Changes to a nanobody against UPF0270 protein NTHI1129

The target is UPF0270 protein NTHI1129 from Haemophilus influenzae.

Target sequence: MIIPWQELEAETLDNIVESVILREGTDYGIEELSLNQKKQLLLTQIRNGIALIVWSELHESIDIKNKTEFLKQECKEQECQMN

Starting nanobody, numbered sequentially along the chain: EVQLLESGGGEVQPGGSLRLSCAASGFTFSSSIMSWYRQAPGKQREWVSTIFKTGSTQYAESVKGRFTISRDNAKNTLYLQMSSLRAEDTAVYYCAKMHITSDGGIYYARPYWGQGTLVTVKP

Predicted starting complex, target first:
């Protein structure tokens, strides 16, 4: 299930974003991004609809997934329309 | 204390309709995320639908187009309008208040359950 980011309190959204960044590990670029920079980048992606907040019924957990990646996974389980 | 009381269940024929209600108290209903769940005999409880504080809704694929979740914030009441009912919709239906918690650096949305109301779809 997708949770619209607008339904979350700003503090809750910020904390979820931070928790996901801390779980996903380290930078591998020439310039390292700070935690705050990573948070702002991911928040921008969420607000623009590039990343989705997803709730797992089975685990009851909240995670953040790339929209294109999420939709491709949905297609694998069902016949996709190309349109 | 969160209190949720479902009503409106009963027996109905296939293709029929029922409207479930859930009276809520002990929390600020208008700012809550509310859900319906159901549990058929011998099966695990499953998510049916969620309504967010802005009125945005989402549905399980199995009920999409047949069920409508709604809320009345003035009456502190959650509704589920069920139509085109099928035998597989037979279940105890639970009202749920979703609350967000964290544990071990992972965030969760978990339900507080009502008592449940039985819906039986019989031929």
């Amino acid at each position: 299930m997708i949770i619209p980011w607008q339904e979350l309190e700003a503090e809750t959204l910020d904390n979820i974003v931070e928790s996901v960044i801390l779980r996903e590990g380290t930078d591998y670029g020439i310039e390292e991004l700070s935690l705050n920079q990573k948070k702002q980048l991911l928040l921008t992606q969420i607000r623009n609809g590039i990343a989705l907040i997803v709730w797992s019924e089975l685990h009851e957990s909240i995670d953040i997934k790339n929209k294109t990646e999420f939709l491709k996974q949905e297609c694998k389980e069902q016949e996709c329309q190309m349109n | 204390e969160v209190q949720l009381l479902e009503s409106g269940g009963g027996e109905v024929q296939p293709g029929g309709s029922l409207r479930l209600s859930c009276a809520a108290s002990g929390f600020t209903f208008s700012s809550s995320i509310m859900s319906w769940y159901r549990q058929a005999p011998g099966k695990q409880r499953e998510w049916v639908s969620t309504i967010f504080k802005t009125g945005s809704t989402q549905y399980a694929e199995s009920v999409k187009g047949r069920f409508t979740i709604s809320r009345d914030n003035a009456k502190n009441t959650l509704y589920l309008q069920m139509s085109s009912l099928r035998a597989e919709d037979t279940a105890v239906y639970y009202c749920a208040k979703m609350h967000i918690t964290s544990d071990g650096g992972i965030y969760y949305a978990r339900p507080y359950w009502g008592q449940g109301t039985l819906v039986t779809v019989k031929p």

All structures and binding effects here are model predictions, so experiments might show something different.

Round 1. When it comes to G105N in the binder's CDR3, predicted binding gets slightly worse. The glycine backbone hydrogen bonds to target R23, whereas asparagine rests against R23 and moves its backbone bond to target S19. Binder W47, K53 and I106 also lose some packing, which suggests a small, unfavorable shift in the fit. The starting design remains the reference, the best so far.

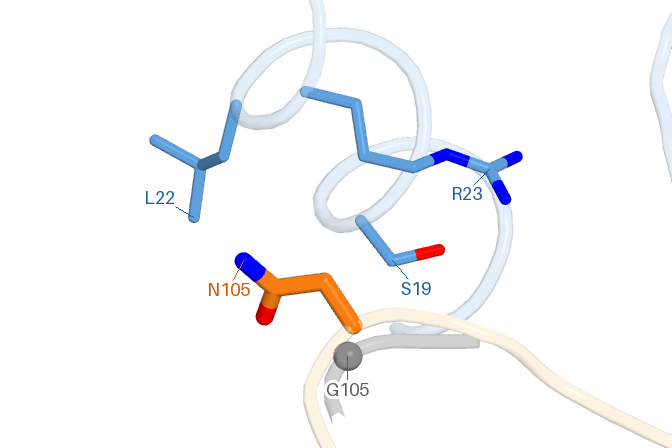
G105N beside target S19, L22 and R23, with the old residue in gray, the new one in orange and target residues in blue. Throughout, dashed lines are the polar contacts of just the one model drawn; only those that persist from model to model count as bonds in the text.

Round 2. Per the model, A109L in CDR3 probably boosts affinity. Both residues sit against target W55 and I62 and make backbone hydrogen bonds to target W55 and E60. The larger leucine likely fills this hydrophobic spot better, even though binder M98 and I100 lose touch with it. A109L is carried forward.

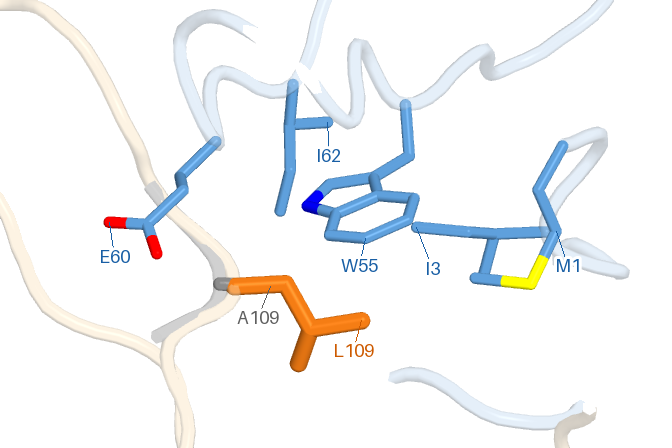
A109L among target M1, I3, W55, E60 and I62.

Round 3. With F52H in CDR2, computed affinity falls far below the reference. Phenylalanine lies across target M1, I3, P4 and E7. Histidine loses I3 but adds hydrogen bonds to target E7 and the I2 backbone, while contacts elsewhere come and go. The new bonds apparently cannot make up for losing a nonpolar ring on this largely hydrophobic stretch. The binder keeps F52.

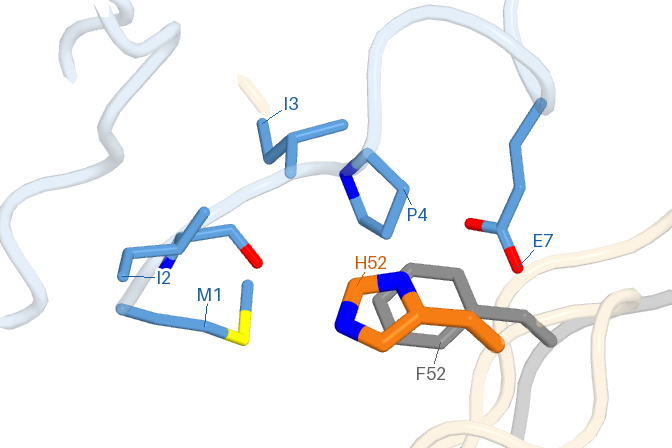
F52H next to target M1, I2, I3, P4 and E7.

Round 4. The K53N/L109N pair seems to hurt predicted binding badly. In the reference, K53 in CDR2 touches target E7 and bonds to it through its backbone, while binder L109 covers target W55 and I62. The variant cannot be placed reliably on the target, so its contacts are unknown. A polar amide at the hydrophobic spot is a plausible cause, but neither change is tested alone. Both are dropped.

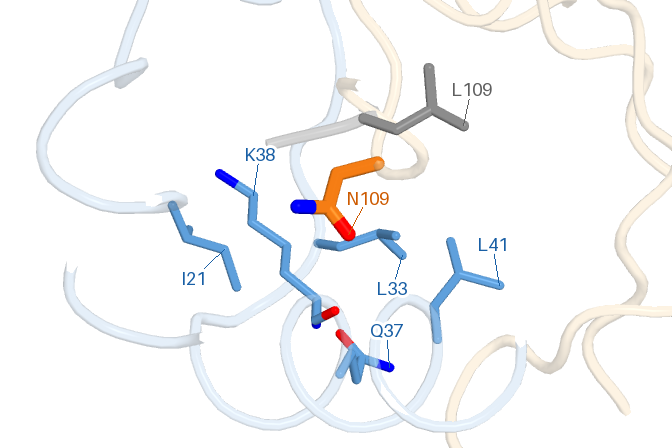
L109N, with the old binder laid onto the new pose, near target I21, L33, Q37, K38 and L41.

Round 5. Now, with S56T/Q58N in CDR2, modelled binding stays about where it was. Binder S56 only grazes target P4 and E7, and threonine finds no lasting contact. The shorter N58 still touches target M1 but loses glutamine's packing and hydrogen bond with target I2. Binder W47 lets go of target M1 and E57, while binder M98 regains target W55. The contacts do not explain why these losses cost so little. The reference stands.

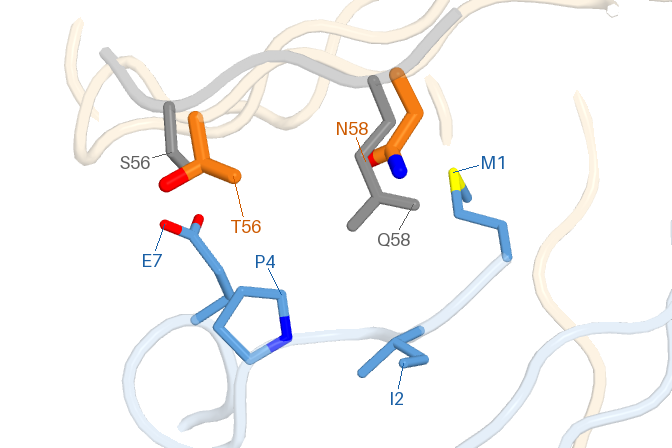
Q58N and S56T near target M1, I2, P4 and E7.

Round 6. According to the model, T54S/I106R probably raises affinity. In CDR2, serine keeps threonine's hydrogen bonds to target E7 and gives up its packing. In CDR3, isoleucine hardly reaches target R23 and S61, whereas arginine lies against R23 and forms a salt bridge with target D63. That bridge plausibly outweighs the repulsion between the arginines, though I106R is not tested alone. Both changes join the reference.

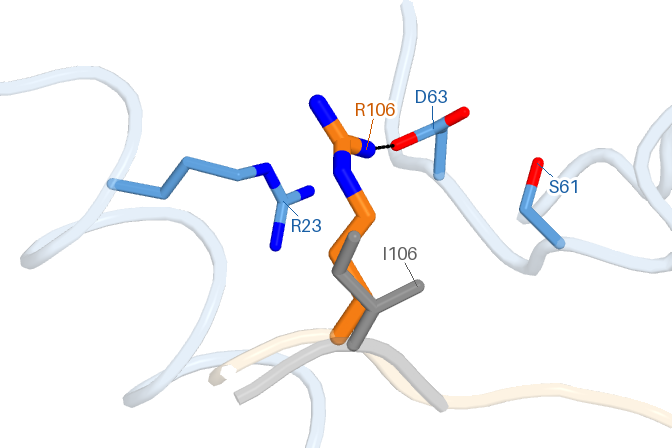
I106R with target R23, S61 and D63.

Round 7. With K53N/G105Q on the binder, predicted affinity decreases relative to the reference. N53 keeps the backbone bond to target E7 but loses lysine's packing there, and Q105 keeps glycine's backbone bond to target R23. Elsewhere, binder E61 comes near the like-charged target E77, and binder K64 touches target Q78. Removing a positive charge near acidic target E7 and E9 may be the cost, but glutamine could contribute too. Neither is kept.

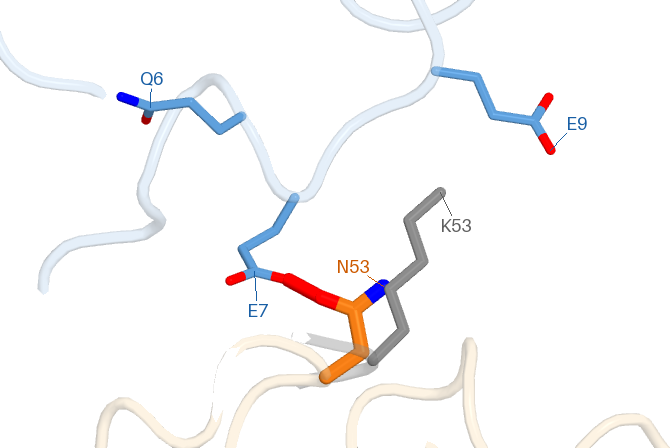
K53N beside target Q6, E7 and E9.

Round 8. The S32A/Q58R pair seems to help predicted binding slightly. Position 32 in CDR1 has no stable target contact with either residue. In this reference, binder Q58 touches only target M1, while arginine also reaches target P4 and hydrogen bonds to the target I2 backbone. That longer reach is the likelier source of the gain, although an indirect effect of A32 is possible. Both are carried forward.

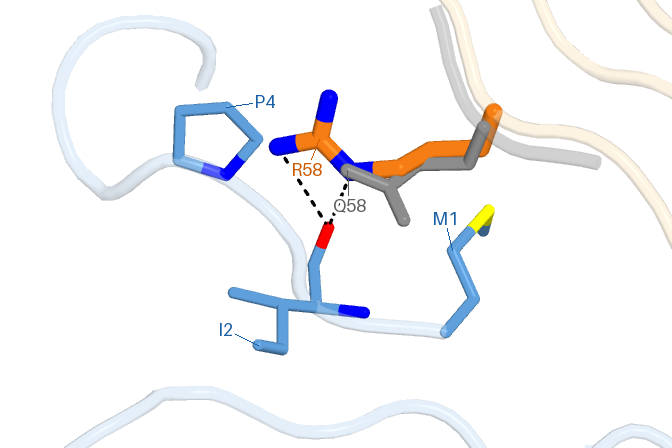
Q58R alongside target M1, I2 and P4.

Round 9. As for S54T/Y107F, computed binding is about unchanged. Threonine restores packing against target E7 with the same hydrogen bonds. In CDR3, phenylalanine sits as tyrosine does, against target N15, I16, S19 and I62, and keeps the backbone pairing with I62. The tyrosine hydroxyl therefore looks dispensable. The reference retains S54 and Y107.

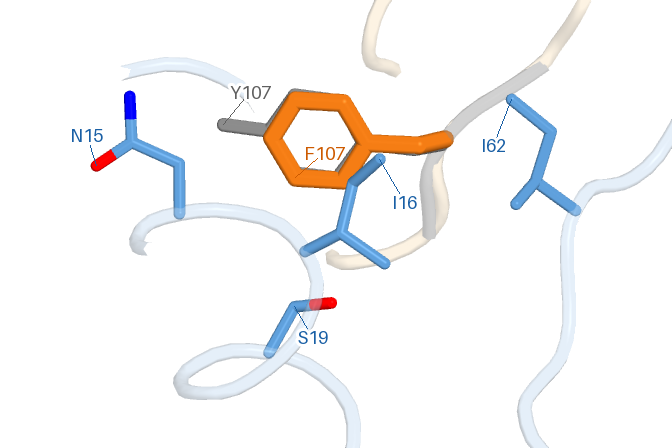
Y107F among target N15, I16, S19 and I62.

Round 10. Per the model, D103E probably does not alter affinity much. Neither acid makes a lasting target contact from this CDR3 position, so the extra methylene presumably has nothing to act on. The binder keeps D103.

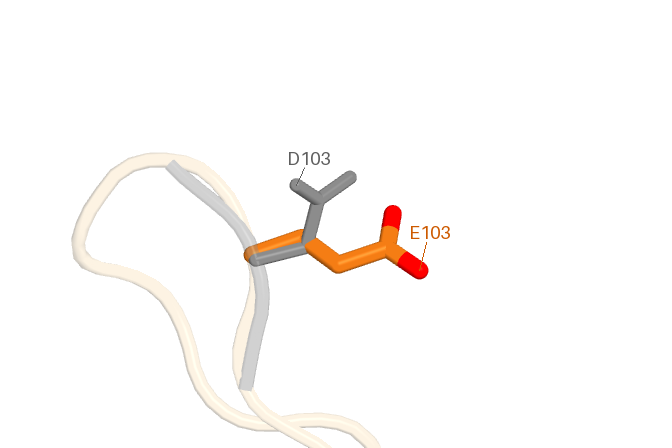
D103E, with no target residue close enough to be drawn.

Round 11. With G105D on the binder, predicted affinity roughly matches the reference. Aspartate keeps the backbone bond to target R23 and adds packing against it, but no salt bridge appears despite the opposite charges. Binder W47 loses its bond to target E57 and binder Y107 its packing on target I62, which may cancel any gain. Glycine stays.

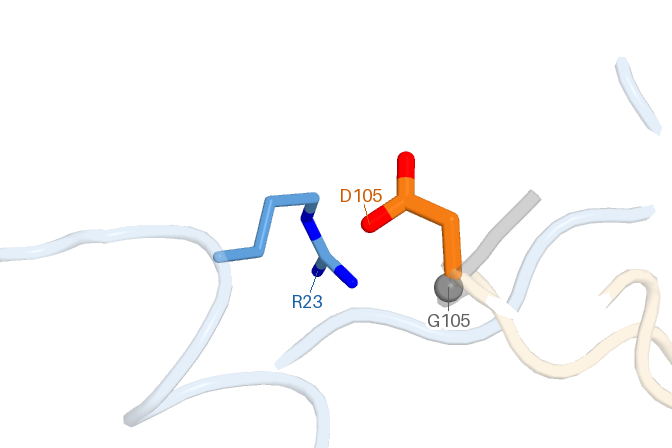
G105D next to target R23.

Round 12. The S54T/R58N pair seems to hurt modelled binding. Threonine makes the same hydrogen bonds to target E7 as serine. Asparagine keeps only target M1, giving up arginine's contact with target P4 and its bond to the I2 backbone. Binder W47 also loses its packing on target M1 and its bond to target E57. The contacts point toward position 58, and both changes are discarded.

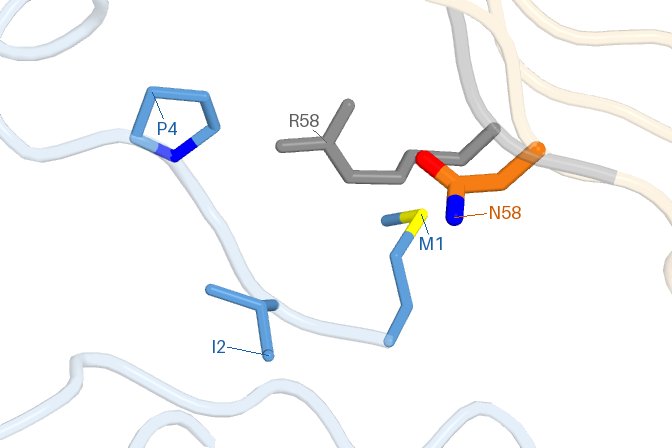
R58N near target M1, I2 and P4.

Round 13. When it comes to Y107D/R110K in CDR3, predicted binding stays about level. Aspartate keeps contact with target I16 and I62, including the backbone pairing, loses target N15 and trades packing on target S19 for a hydrogen bond. Lysine touches target E60 without arginine's salt bridge, and binder W47 loses its bond to target E57. The new hydrogen bond may compensate, or the backbone pairing may matter more than these side chains. Neither change is adopted.

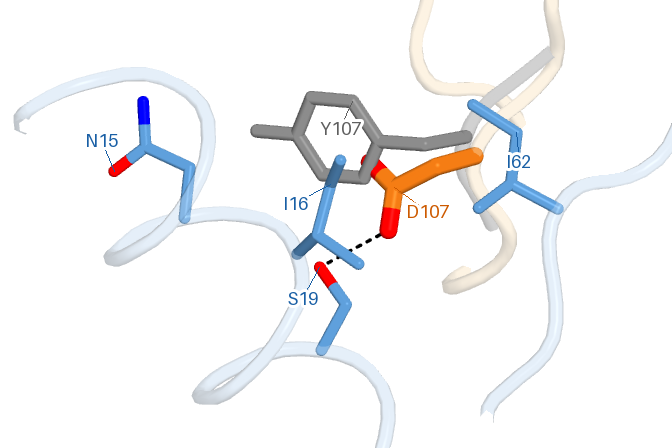
Y107D with target N15, I16, S19 and I62.

Round 14. The model says R58N alone probably lowers affinity. As in round 12, asparagine holds only target M1, losing P4 and the I2 backbone bond, and binder W47 loosens from target M1 and E57. This change is thus enough to account for that earlier decline without S54T, likely because asparagine is too short to span the site. The binder keeps R58.

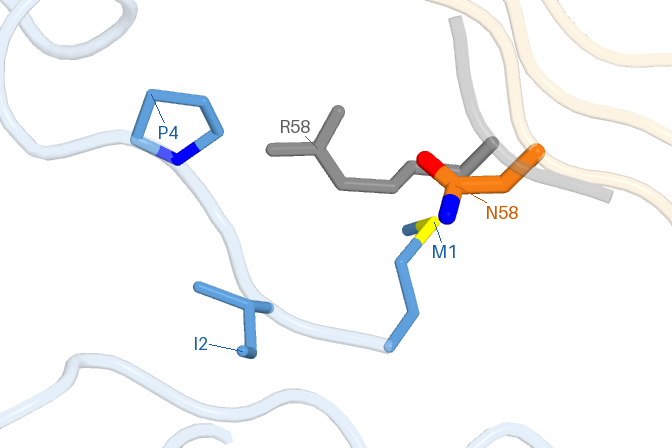
R58N beside target M1, I2 and P4.

The best design overall is the reference from round 8, carrying S32A/T54S/Q58R/I106R/L109 in place of the original S32, T54, Q58, I106 and A109. It is predicted to bind far better than the start, with moderate confidence in the modelled interface.

Final sequence: EVQLLESGGGEVQPGGSLRLSCAASGFTFSSAIMSWYRQAPGKQREWVSTIFKSGSTRYAESVKGRFTISRDNAKNTLYLQMSSLRAEDTAVYYCAKMHITSDGGRYYLRPYWGQGTLVTVKP

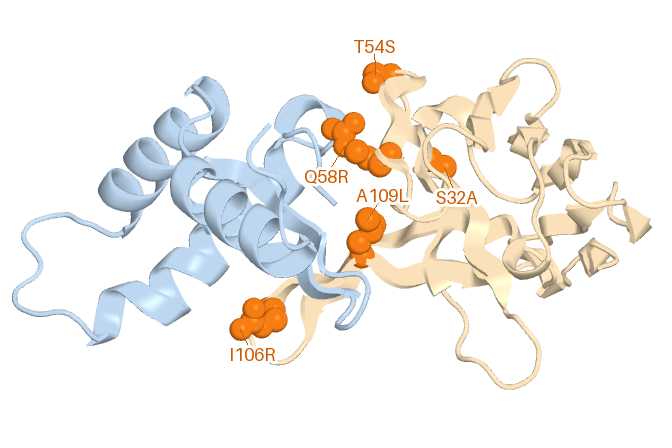
The whole final complex, with the target in pale blue, the binder in pale orange and side chains that differ from the start as orange spheres.

In CDR3, the predictions favor a backbone that pairs with target E60 and I62 through binder positions 109 and 107, and a sizeable hydrophobic side chain such as leucine at 109 to cover target W55 and I62. Arginine at binder 106, reaching target D63, also appears useful. In CDR2, they favor a nonpolar ring at 52 and a long arginine at 58 against the target's N-terminus, with framework W47 alongside. Lysine at binder 53, which forms a salt bridge with target E9 in the final model, and serine or threonine at 54 suit the acidic patch around target E7.

Binder positions 103, 107 and 110 tolerate the changes tried, and nothing tried at 105 improves on glycine. The predictions argue against histidine at 52, against shortening R58 to asparagine and, less certainly because they appear only in paired changes, against asparagine at 53 or 109.